# Substitutions in a nanobody against GrpE

The starting design is a 125-residue nanobody that lays its CDR3 loop across helices of GrpE, a nucleotide exchange factor from Actinomycetota.

Target: MAVDKNNALEEEIKLELANSQEIKDYAEKVKTMDKGALEAELARLDDALEDAEDEMKQMIRQTGVHVYAVQIEASRDEFEREKARISEKKRLVNEAL

Starting nanobody: QVQLVESGGGVVQTGDSLMLSCTVSGHDFNPKVMGWFRQTPRKQREFVAAILDSGDSTIYGNSVKGRFTVSRDNAKNMVYLRMNSLKPEDTAVYFCAVSRFWIPNVENPKSYRYWGQGTQVTVSS

Structure prediction before any mutation:
Amino acid sequence: MAVDKNNALEEEIKLELANSQEIKDYAEKVKTMDKGALEAELARLDDALEDAEDEMKQMIRQTGVHVYAVQIEASRDEFEREKARISEKKRLVNEAL
Amino acid sequence: QVQLVESGGGVVQTGDSLMLSCTVSGHDFNPKVMGWFRQTPRKQREFVAAILDSGDSTIYGNSVKGRFTVSRDNAKNMVYLRMNSLKPEDTAVYFCAVSRFWIPNVENPKSYRYWGQGTQVTVSS
């Protein structure tokens, strides 16, 4: 049961990335960047991940109200998607360096 | 990085309609929740409306329910607020706000990490 849910989300994310026009366009963009731009982009992606992590922490600390498990799980799924997108973009940038 | 820019504010008469727009710019950013808030000088920001990524779920503040409509265009990364039957009480600076994640209380301004600078709406008697 729990293992099936984790596998299902992981497989869903893999499919989303494989079919993502955003990632395909990004891959072409990265090919046109010089070394300085690639290094700056890697730093930007690290900052974007940190910002997403901080936003998730802020959501969990919502003022004055219990956060229900269903709402937390939906946000975790979105966070996992965001992490996967950033990780794939970092992979593409590192490949070009 | 992430920037929100409101537009469409202005001076209108009681009973008029107005449509506000907010453009969300920045790479790697597809907000799950987009919302509108408003503020007058002596008050905290008041919740106006919010819409989820799906487009099917909209939430409205009690003072605007039935008069205002929120919508979004995910392809353009924009959120809109159509304001009908405007009253002097609707005079405020209107802000768009977005969250990358689903948030448990869309009416709480502190739940949103990214904010625009605001656009003034003034409704004359």

Numbering is sequential along each chain, without an antibody scheme. The binder's Arg100 forms salt bridges with GrpE's Asp51, Glu55 and Glu82, while its Phe101 rests against target Glu55, Met56, Ser75 and Phe79. From CDR1, Asp28 pairs with target Arg44 and Lys89. All structures and binding effects here are computed, not measured. Each trial alters the parent sequence, the best design so far.

## H27Y/R100S

What comes of tyrosine at CDR1 position 27 and serine at CDR3 position 100? Predicted affinity falls. His27 only grazes target Arg44, but Arg100 supplies a charge that serine lacks. The variant has no reliable pose, and the substitutions' effects cannot be separated.

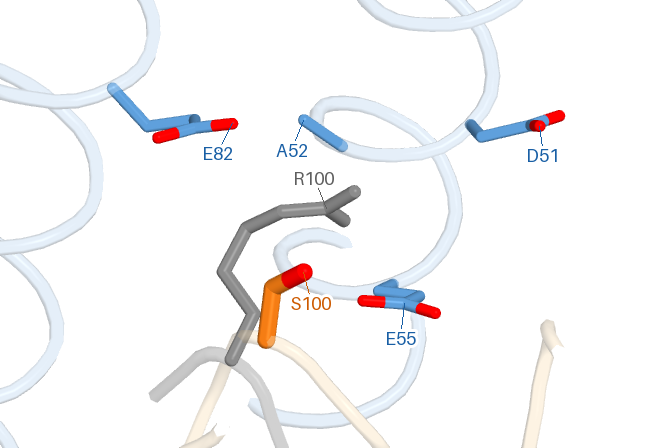
R100S, old side chain gray and new orange, with target Asp51, Glu55 and Glu82 in blue. These views use one predicted model apiece and draw its polar contacts as dashes; some don't hold up in repeat predictions, and the text doesn't count them.

## R100V

How does valine fare at position 100? It scores below the parent sequence and cannot be placed confidently. Losing arginine's salt bridges to GrpE's acidic patch is the likely cause.

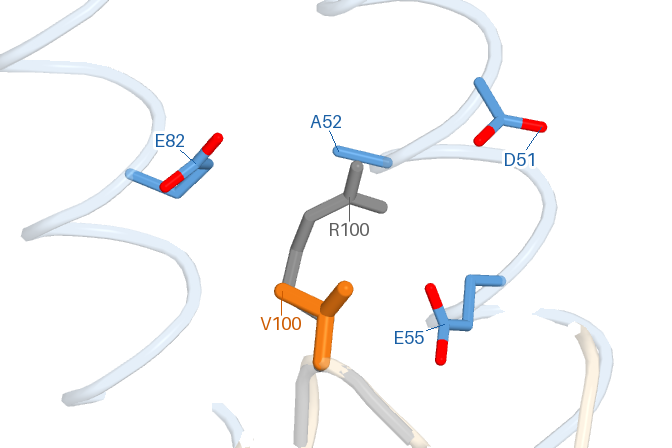
R100V, laid onto the earlier pose, beside target Asp51, Glu55 and Glu82.

## F101K/Y112F

What about lysine at 101 with phenylalanine at 112? Predicted binding is weaker, and the pose is uncertain. Lysine's charge may suit target Met56 and Phe79 poorly, though a cost from changing Tyr112, which has no steady contact here, remains possible.

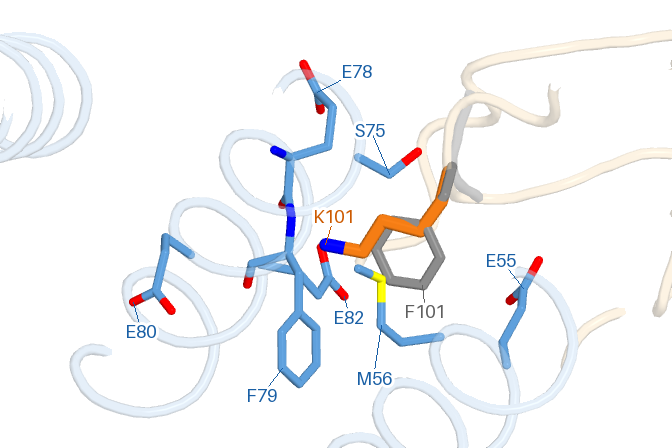
F101K, laid onto the earlier pose, near target Met56 and Phe79.

## S99A

What happens when Ser99 loses its hydroxyl? Predicted affinity rises, and S99A enters the parent sequence. Serine hydrogen-bonds to target Glu55, which alanine merely brushes. The binder's Arg100 now lies against Glu55, and its Trp102 gains contact with target Tyr68 while losing a backbone hydrogen bond with Ser75. The benefit may come from the loop resettling.

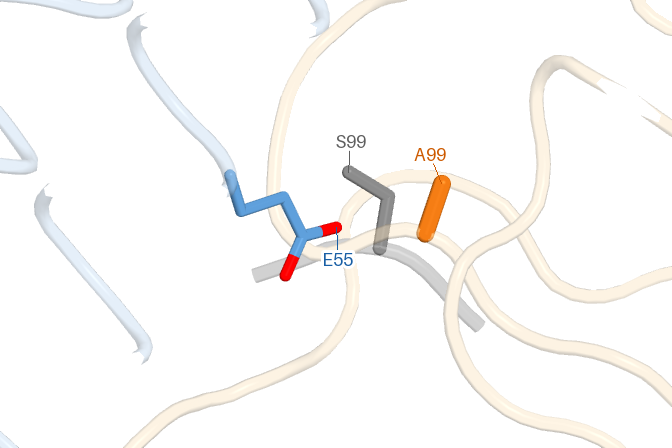
S99A beside target Glu55.

## W102Y

How does a smaller aromatic ring do at 102? The modelled interaction gets much weaker. Trp102 spreads over target Met59, Thr63, Tyr68 and Gln71. Tyrosine may fit that surface poorly, but no dependable pose shows why.

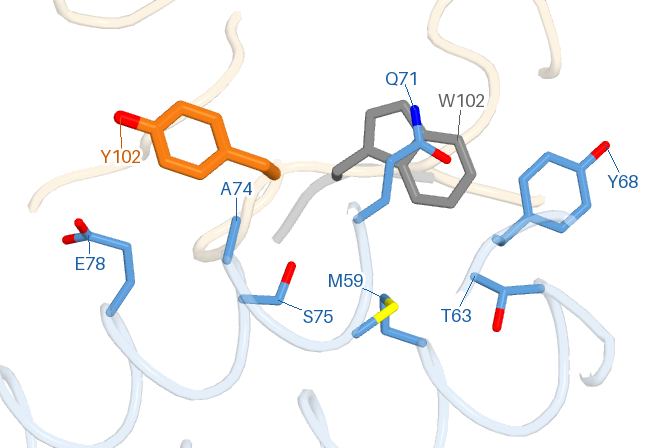
W102Y with target Met59, Thr63, Tyr68 and Gln71.

## A99P/P104A

What if CDR3 gains a proline at 99 and loses one at 104? Predicted affinity falls sharply, leaving no trustworthy pose. In the parent sequence, Ala99 skims target Glu55 and Pro104 leans on Thr63. Proline restricts the backbone, so either substitution could reshape the loop.

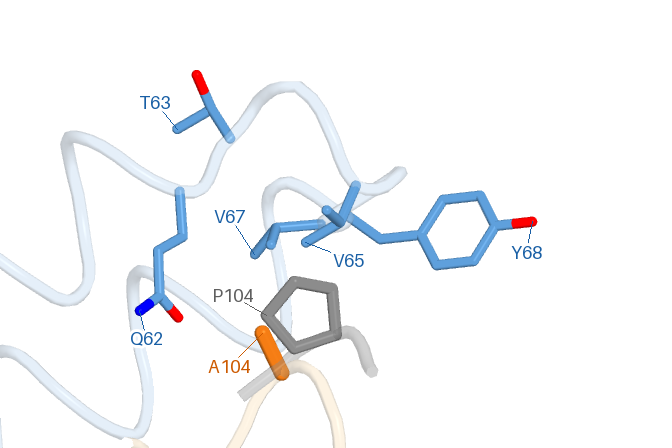
P104A near target Gln62, Thr63 and Tyr68.

## W102T/Y114H

What do threonine at 102 and histidine at 114 bring? Predicted binding is stronger, and both are carried forward. Thr102 trades tryptophan's broad packing for backbone hydrogen bonds with target Ser75 and Glu78, plus a side-chain bond to Glu78. His114 keeps tyrosine's hydrogen bond to target Glu55 but leaves Asp51. The binder's Lys32 and Pro104 also settle onto Glu78 and Met59, respectively. A short hydroxyl side chain plausibly suits this polar stretch, though neither substitution is tested alone.

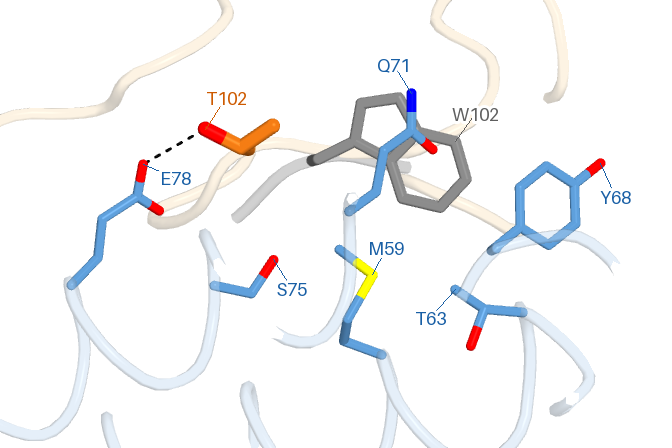
W102T among target Met59, Tyr68, Ser75 and Glu78.

## F101M

How does methionine compare with phenylalanine at 101? Predicted affinity is about unchanged, so the parent sequence stays. Both cover target Glu55, Met56, Glu78 and Phe79, and Met101 adds a backbone hydrogen bond with Glu55, while other contacts come and go. The site apparently accepts a nonpolar side chain without a ring.

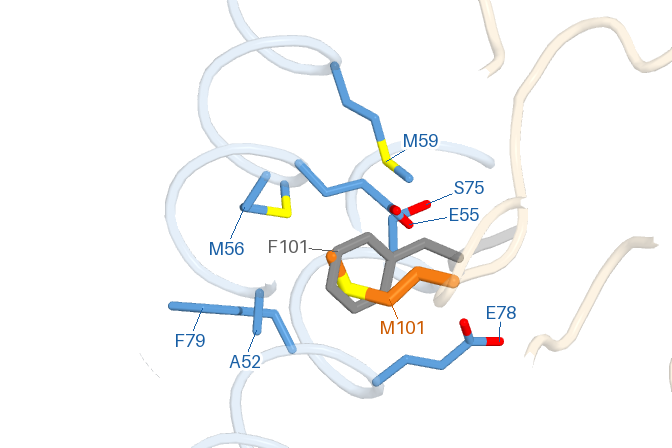
F101M with target Glu55, Met56, Glu78 and Phe79.

## A99L/K110R

What follows from leucine at 99 and arginine at 110? The predicted effect is negative. Both firm up faint contacts: Leu99 presses on target Glu55, and Arg110 makes backbone hydrogen bonds with Gln58 and Gln62. However, Glu55 loses its salt bridge to the binder's Arg100 and its hydrogen bond to His114, perhaps because leucine crowds it.

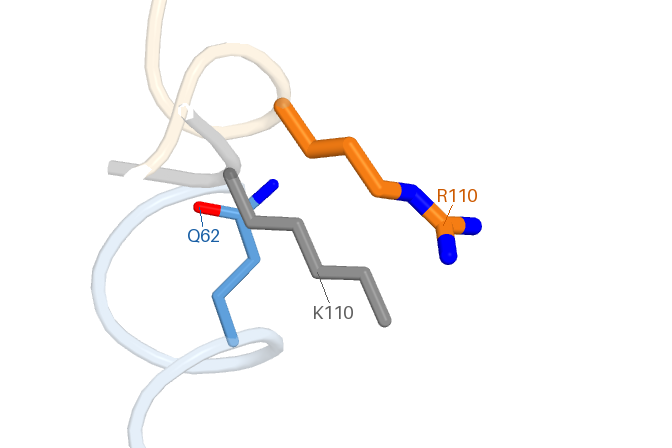
K110R beside target Gln62.

## V98W/P104L

How do larger nonpolar residues at 98 and 104 fare? The variant scores below the parent sequence. Trp98, like valine, hardly reaches target Glu55, while Leu104 exchanges proline's place on Met59 and Thr63 for Tyr68 and Gln71. Losing that seat, or proline's rigidity, may contribute.

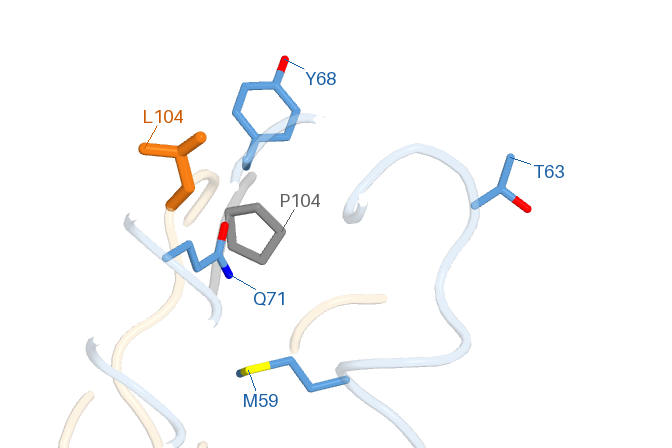
P104L with target Met59, Thr63, Tyr68 and Gln71.

## F101Y/P104S

What about hydroxyl groups at 101 and 104? The modelled interaction gets weaker. Tyr101 retains phenylalanine's packing and hydrogen-bonds to the backbone of target Ala52. Ser104 gives up Met59 and Thr63 for a glancing contact with Gln71, a loss that may outweigh the added bonding.

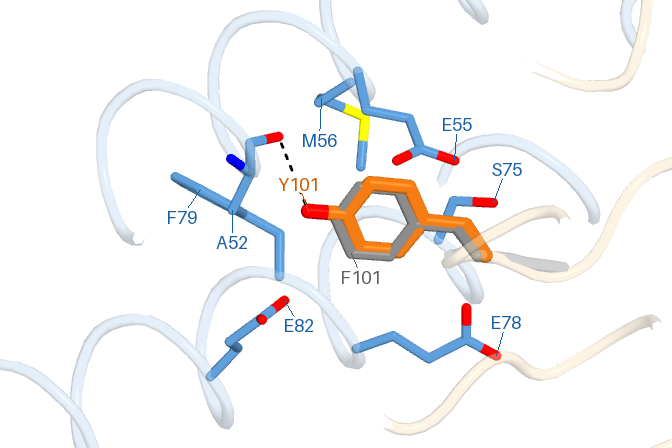
F101Y near target Ala52, Met56 and Phe79.

## V98I/F101W

Where do isoleucine at 98 and tryptophan at 101 lead? Predicted affinity falls. Ile98 loses valine's light touch on target Glu55, while Trp101 extends phenylalanine's footprint to Ala52 and Glu82. The contacts do not explain the decline.

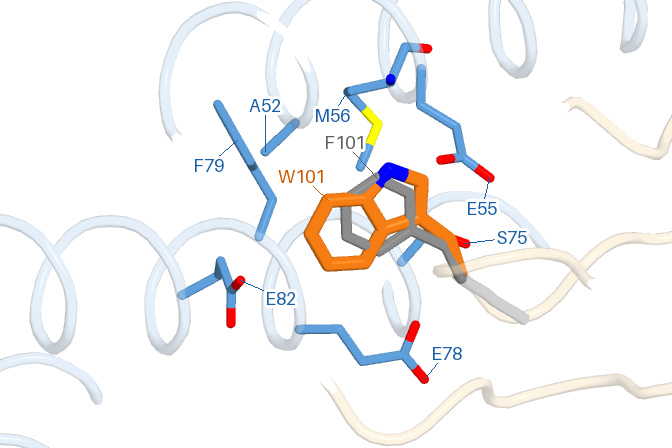
F101W with target Ala52, Met56, Phe79 and Glu82.

## F101M/S111L

What happens when methionine at 101 comes with leucine at 111? The predicted effect is positive, and both join the parent sequence. Met101 covers the same target residues as phenylalanine. Ser111 has no lasting contact, whereas Leu111 lies against target Gln62 and Thr63. Since F101M alone is neutral, the gain points to leucine, probably through burial of additional surface.

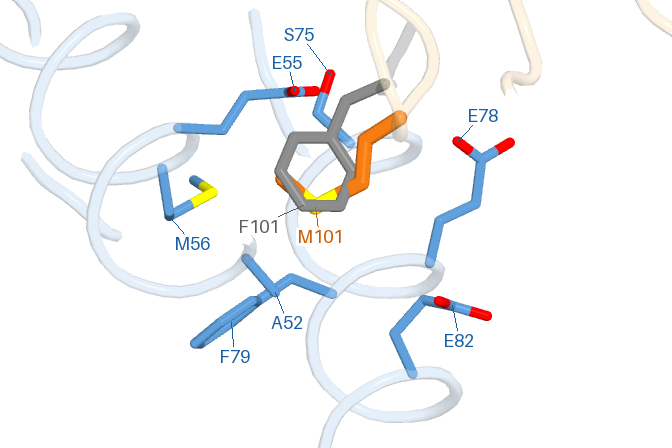
F101M among target Glu55, Met56, Glu78 and Phe79.

## R100S/Y112F

How does this parent sequence take serine at 100 and phenylalanine at 112? Predicted binding is far weaker. Ser100 hydrogen-bonds to target Glu55 but lacks arginine's salt bridges to Asp51 and Glu82. Phe112 keeps the backbone hydrogen bond that Tyr112 now makes with target Gln58. Lost charge is the more visible explanation, although Y112F may share the cost.

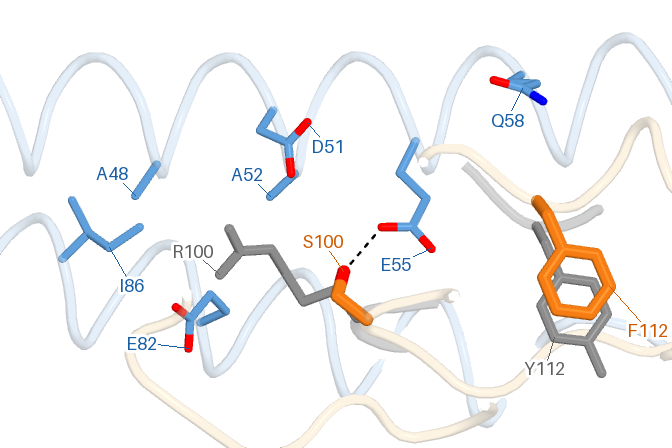
R100S/Y112F with target Asp51, Glu55, Gln58 and Glu82.

## P104A/L111P

What if proline leaves 104 and appears at 111? The variant scores far below the parent sequence. Ala104 loses target Met59, and Pro111 retains Gln62 but not Thr63. The binder's Thr102, Lys110 and Arg113 also shed contacts, suggesting a wider disturbance of CDR3.

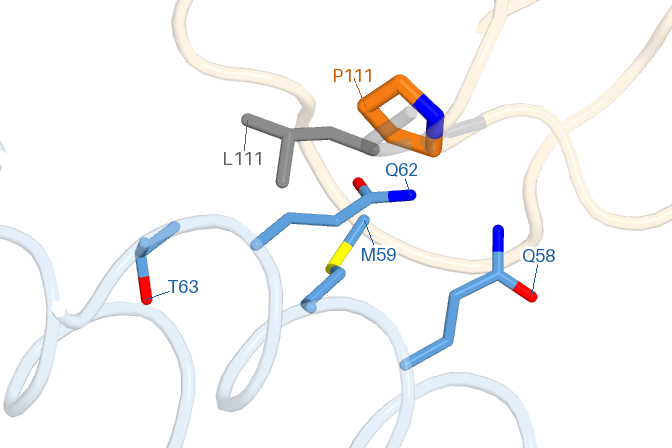
L111P beside target Gln58, Gln62 and Thr63.

## K32Y/Y112F

What does tyrosine at CDR1 position 32 do alongside phenylalanine at 112? Predicted affinity falls steeply. Tyr32 rests on target Glu78 as lysine does, and Phe112 preserves the backbone bond with Gln58. Elsewhere, the binder's Thr102 loses its side-chain bond to Glu78, and its Asp28 approaches the similarly charged Glu41. These shifts may contribute, but do not clearly explain so large a drop.

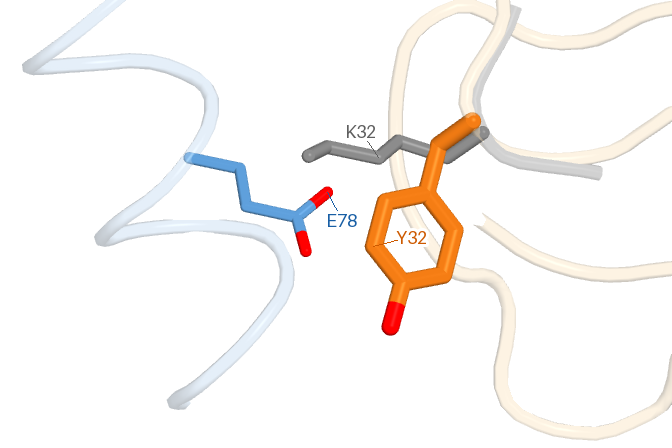
K32Y beside target Glu78.

## T102R/P104Q

How do long polar side chains fare at 102 and 104? The modelled interaction gets weaker. Arg102 forfeits threonine's hydrogen bonds and only grazes target Met59 and Glu78, while Gln104 moves from Met59 to Gln71. An opposite charge near Glu78 seems insufficient without suitable geometry.

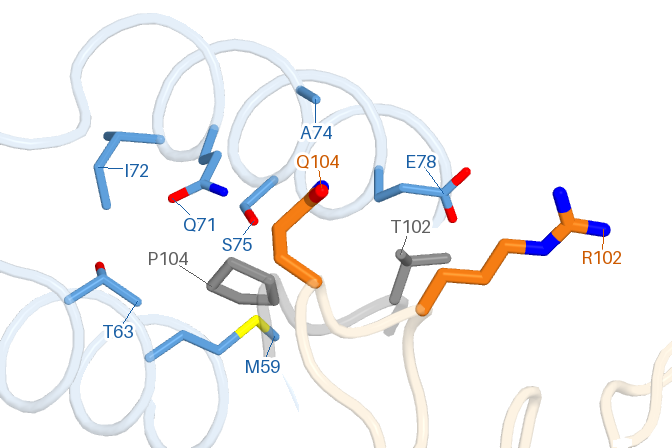
T102R/P104Q with target Met59, Gln71, Ser75 and Glu78.

## R100D/T102N

What results from aspartate at 100 and asparagine at 102? The predicted effect is strongly negative, and no reliable pose emerges. Aspartate would probably repel arginine's partners, target Asp51 and Glu82, and asparagine may not reproduce threonine's hydrogen bonds.

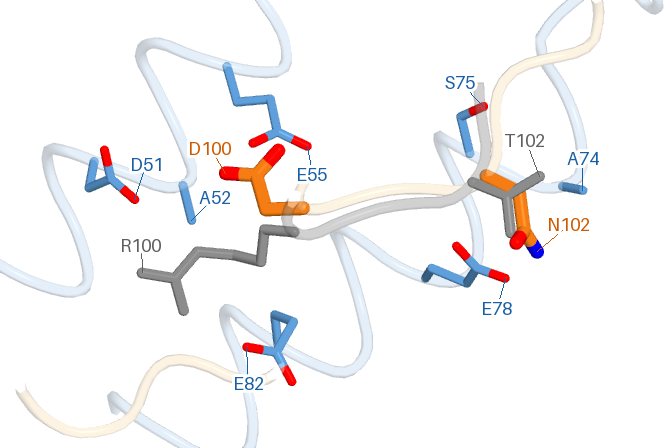
R100D/T102N, laid onto the earlier pose, near target Asp51, Glu78 and Glu82.

## S99A/F101M/W102T/S111L/Y114H

The best design overall carries these substitutions. It scores far above the starting design, and its predicted interface is moderately confident.

Final nanobody: QVQLVESGGGVVQTGDSLMLSCTVSGHDFNPKVMGWFRQTPRKQREFVAAILDSGDSTIYGNSVKGRFTVSRDNAKNMVYLRMNSLKPEDTAVYFCAVARMTIPNVENPKLYRHWGQGTQVTVSS

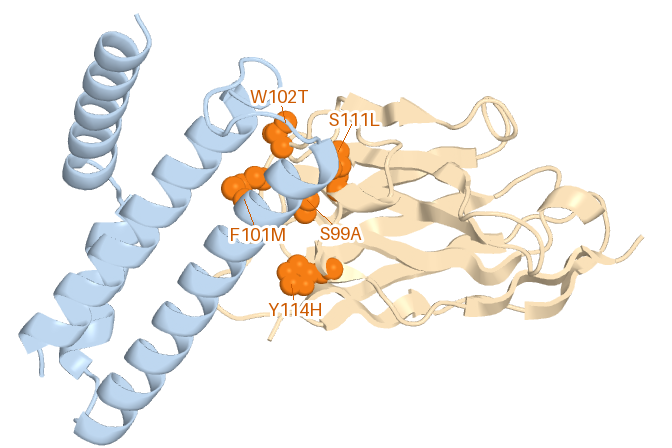
The whole final complex, target pale blue and binder pale orange, with side chains that differ from the start as orange spheres.

## What does GrpE want from a binder?

The predictions favor a CDR3 that meets GrpE's acidic helices with positive charge and hydrogen bonds while covering their nonpolar patches. Binder Arg100 pairs with target Asp51 and Glu82, and binder Arg113 with Asp51 and Asp54. Position 101 suits phenylalanine or methionine against target Met56 and Phe79. Alanine is favored at 99 beside Glu55, and leucine at 111 against Gln62 and Thr63. Thr102 and His114 are favored as a pair, hydrogen-bonding in the final design to target Glu78 and Asp51, respectively.

The predictions argue against replacing Arg100 or putting tyrosine at 102. Every variant that replaces Pro104 or Tyr112, or adds proline at 99 or 111, also scores lower, though always with a second substitution present. The same caution applies to lysine, tyrosine or tryptophan at 101 and leucine at 99. Extra bulk or extra contacts alone do not ensure stronger predicted binding.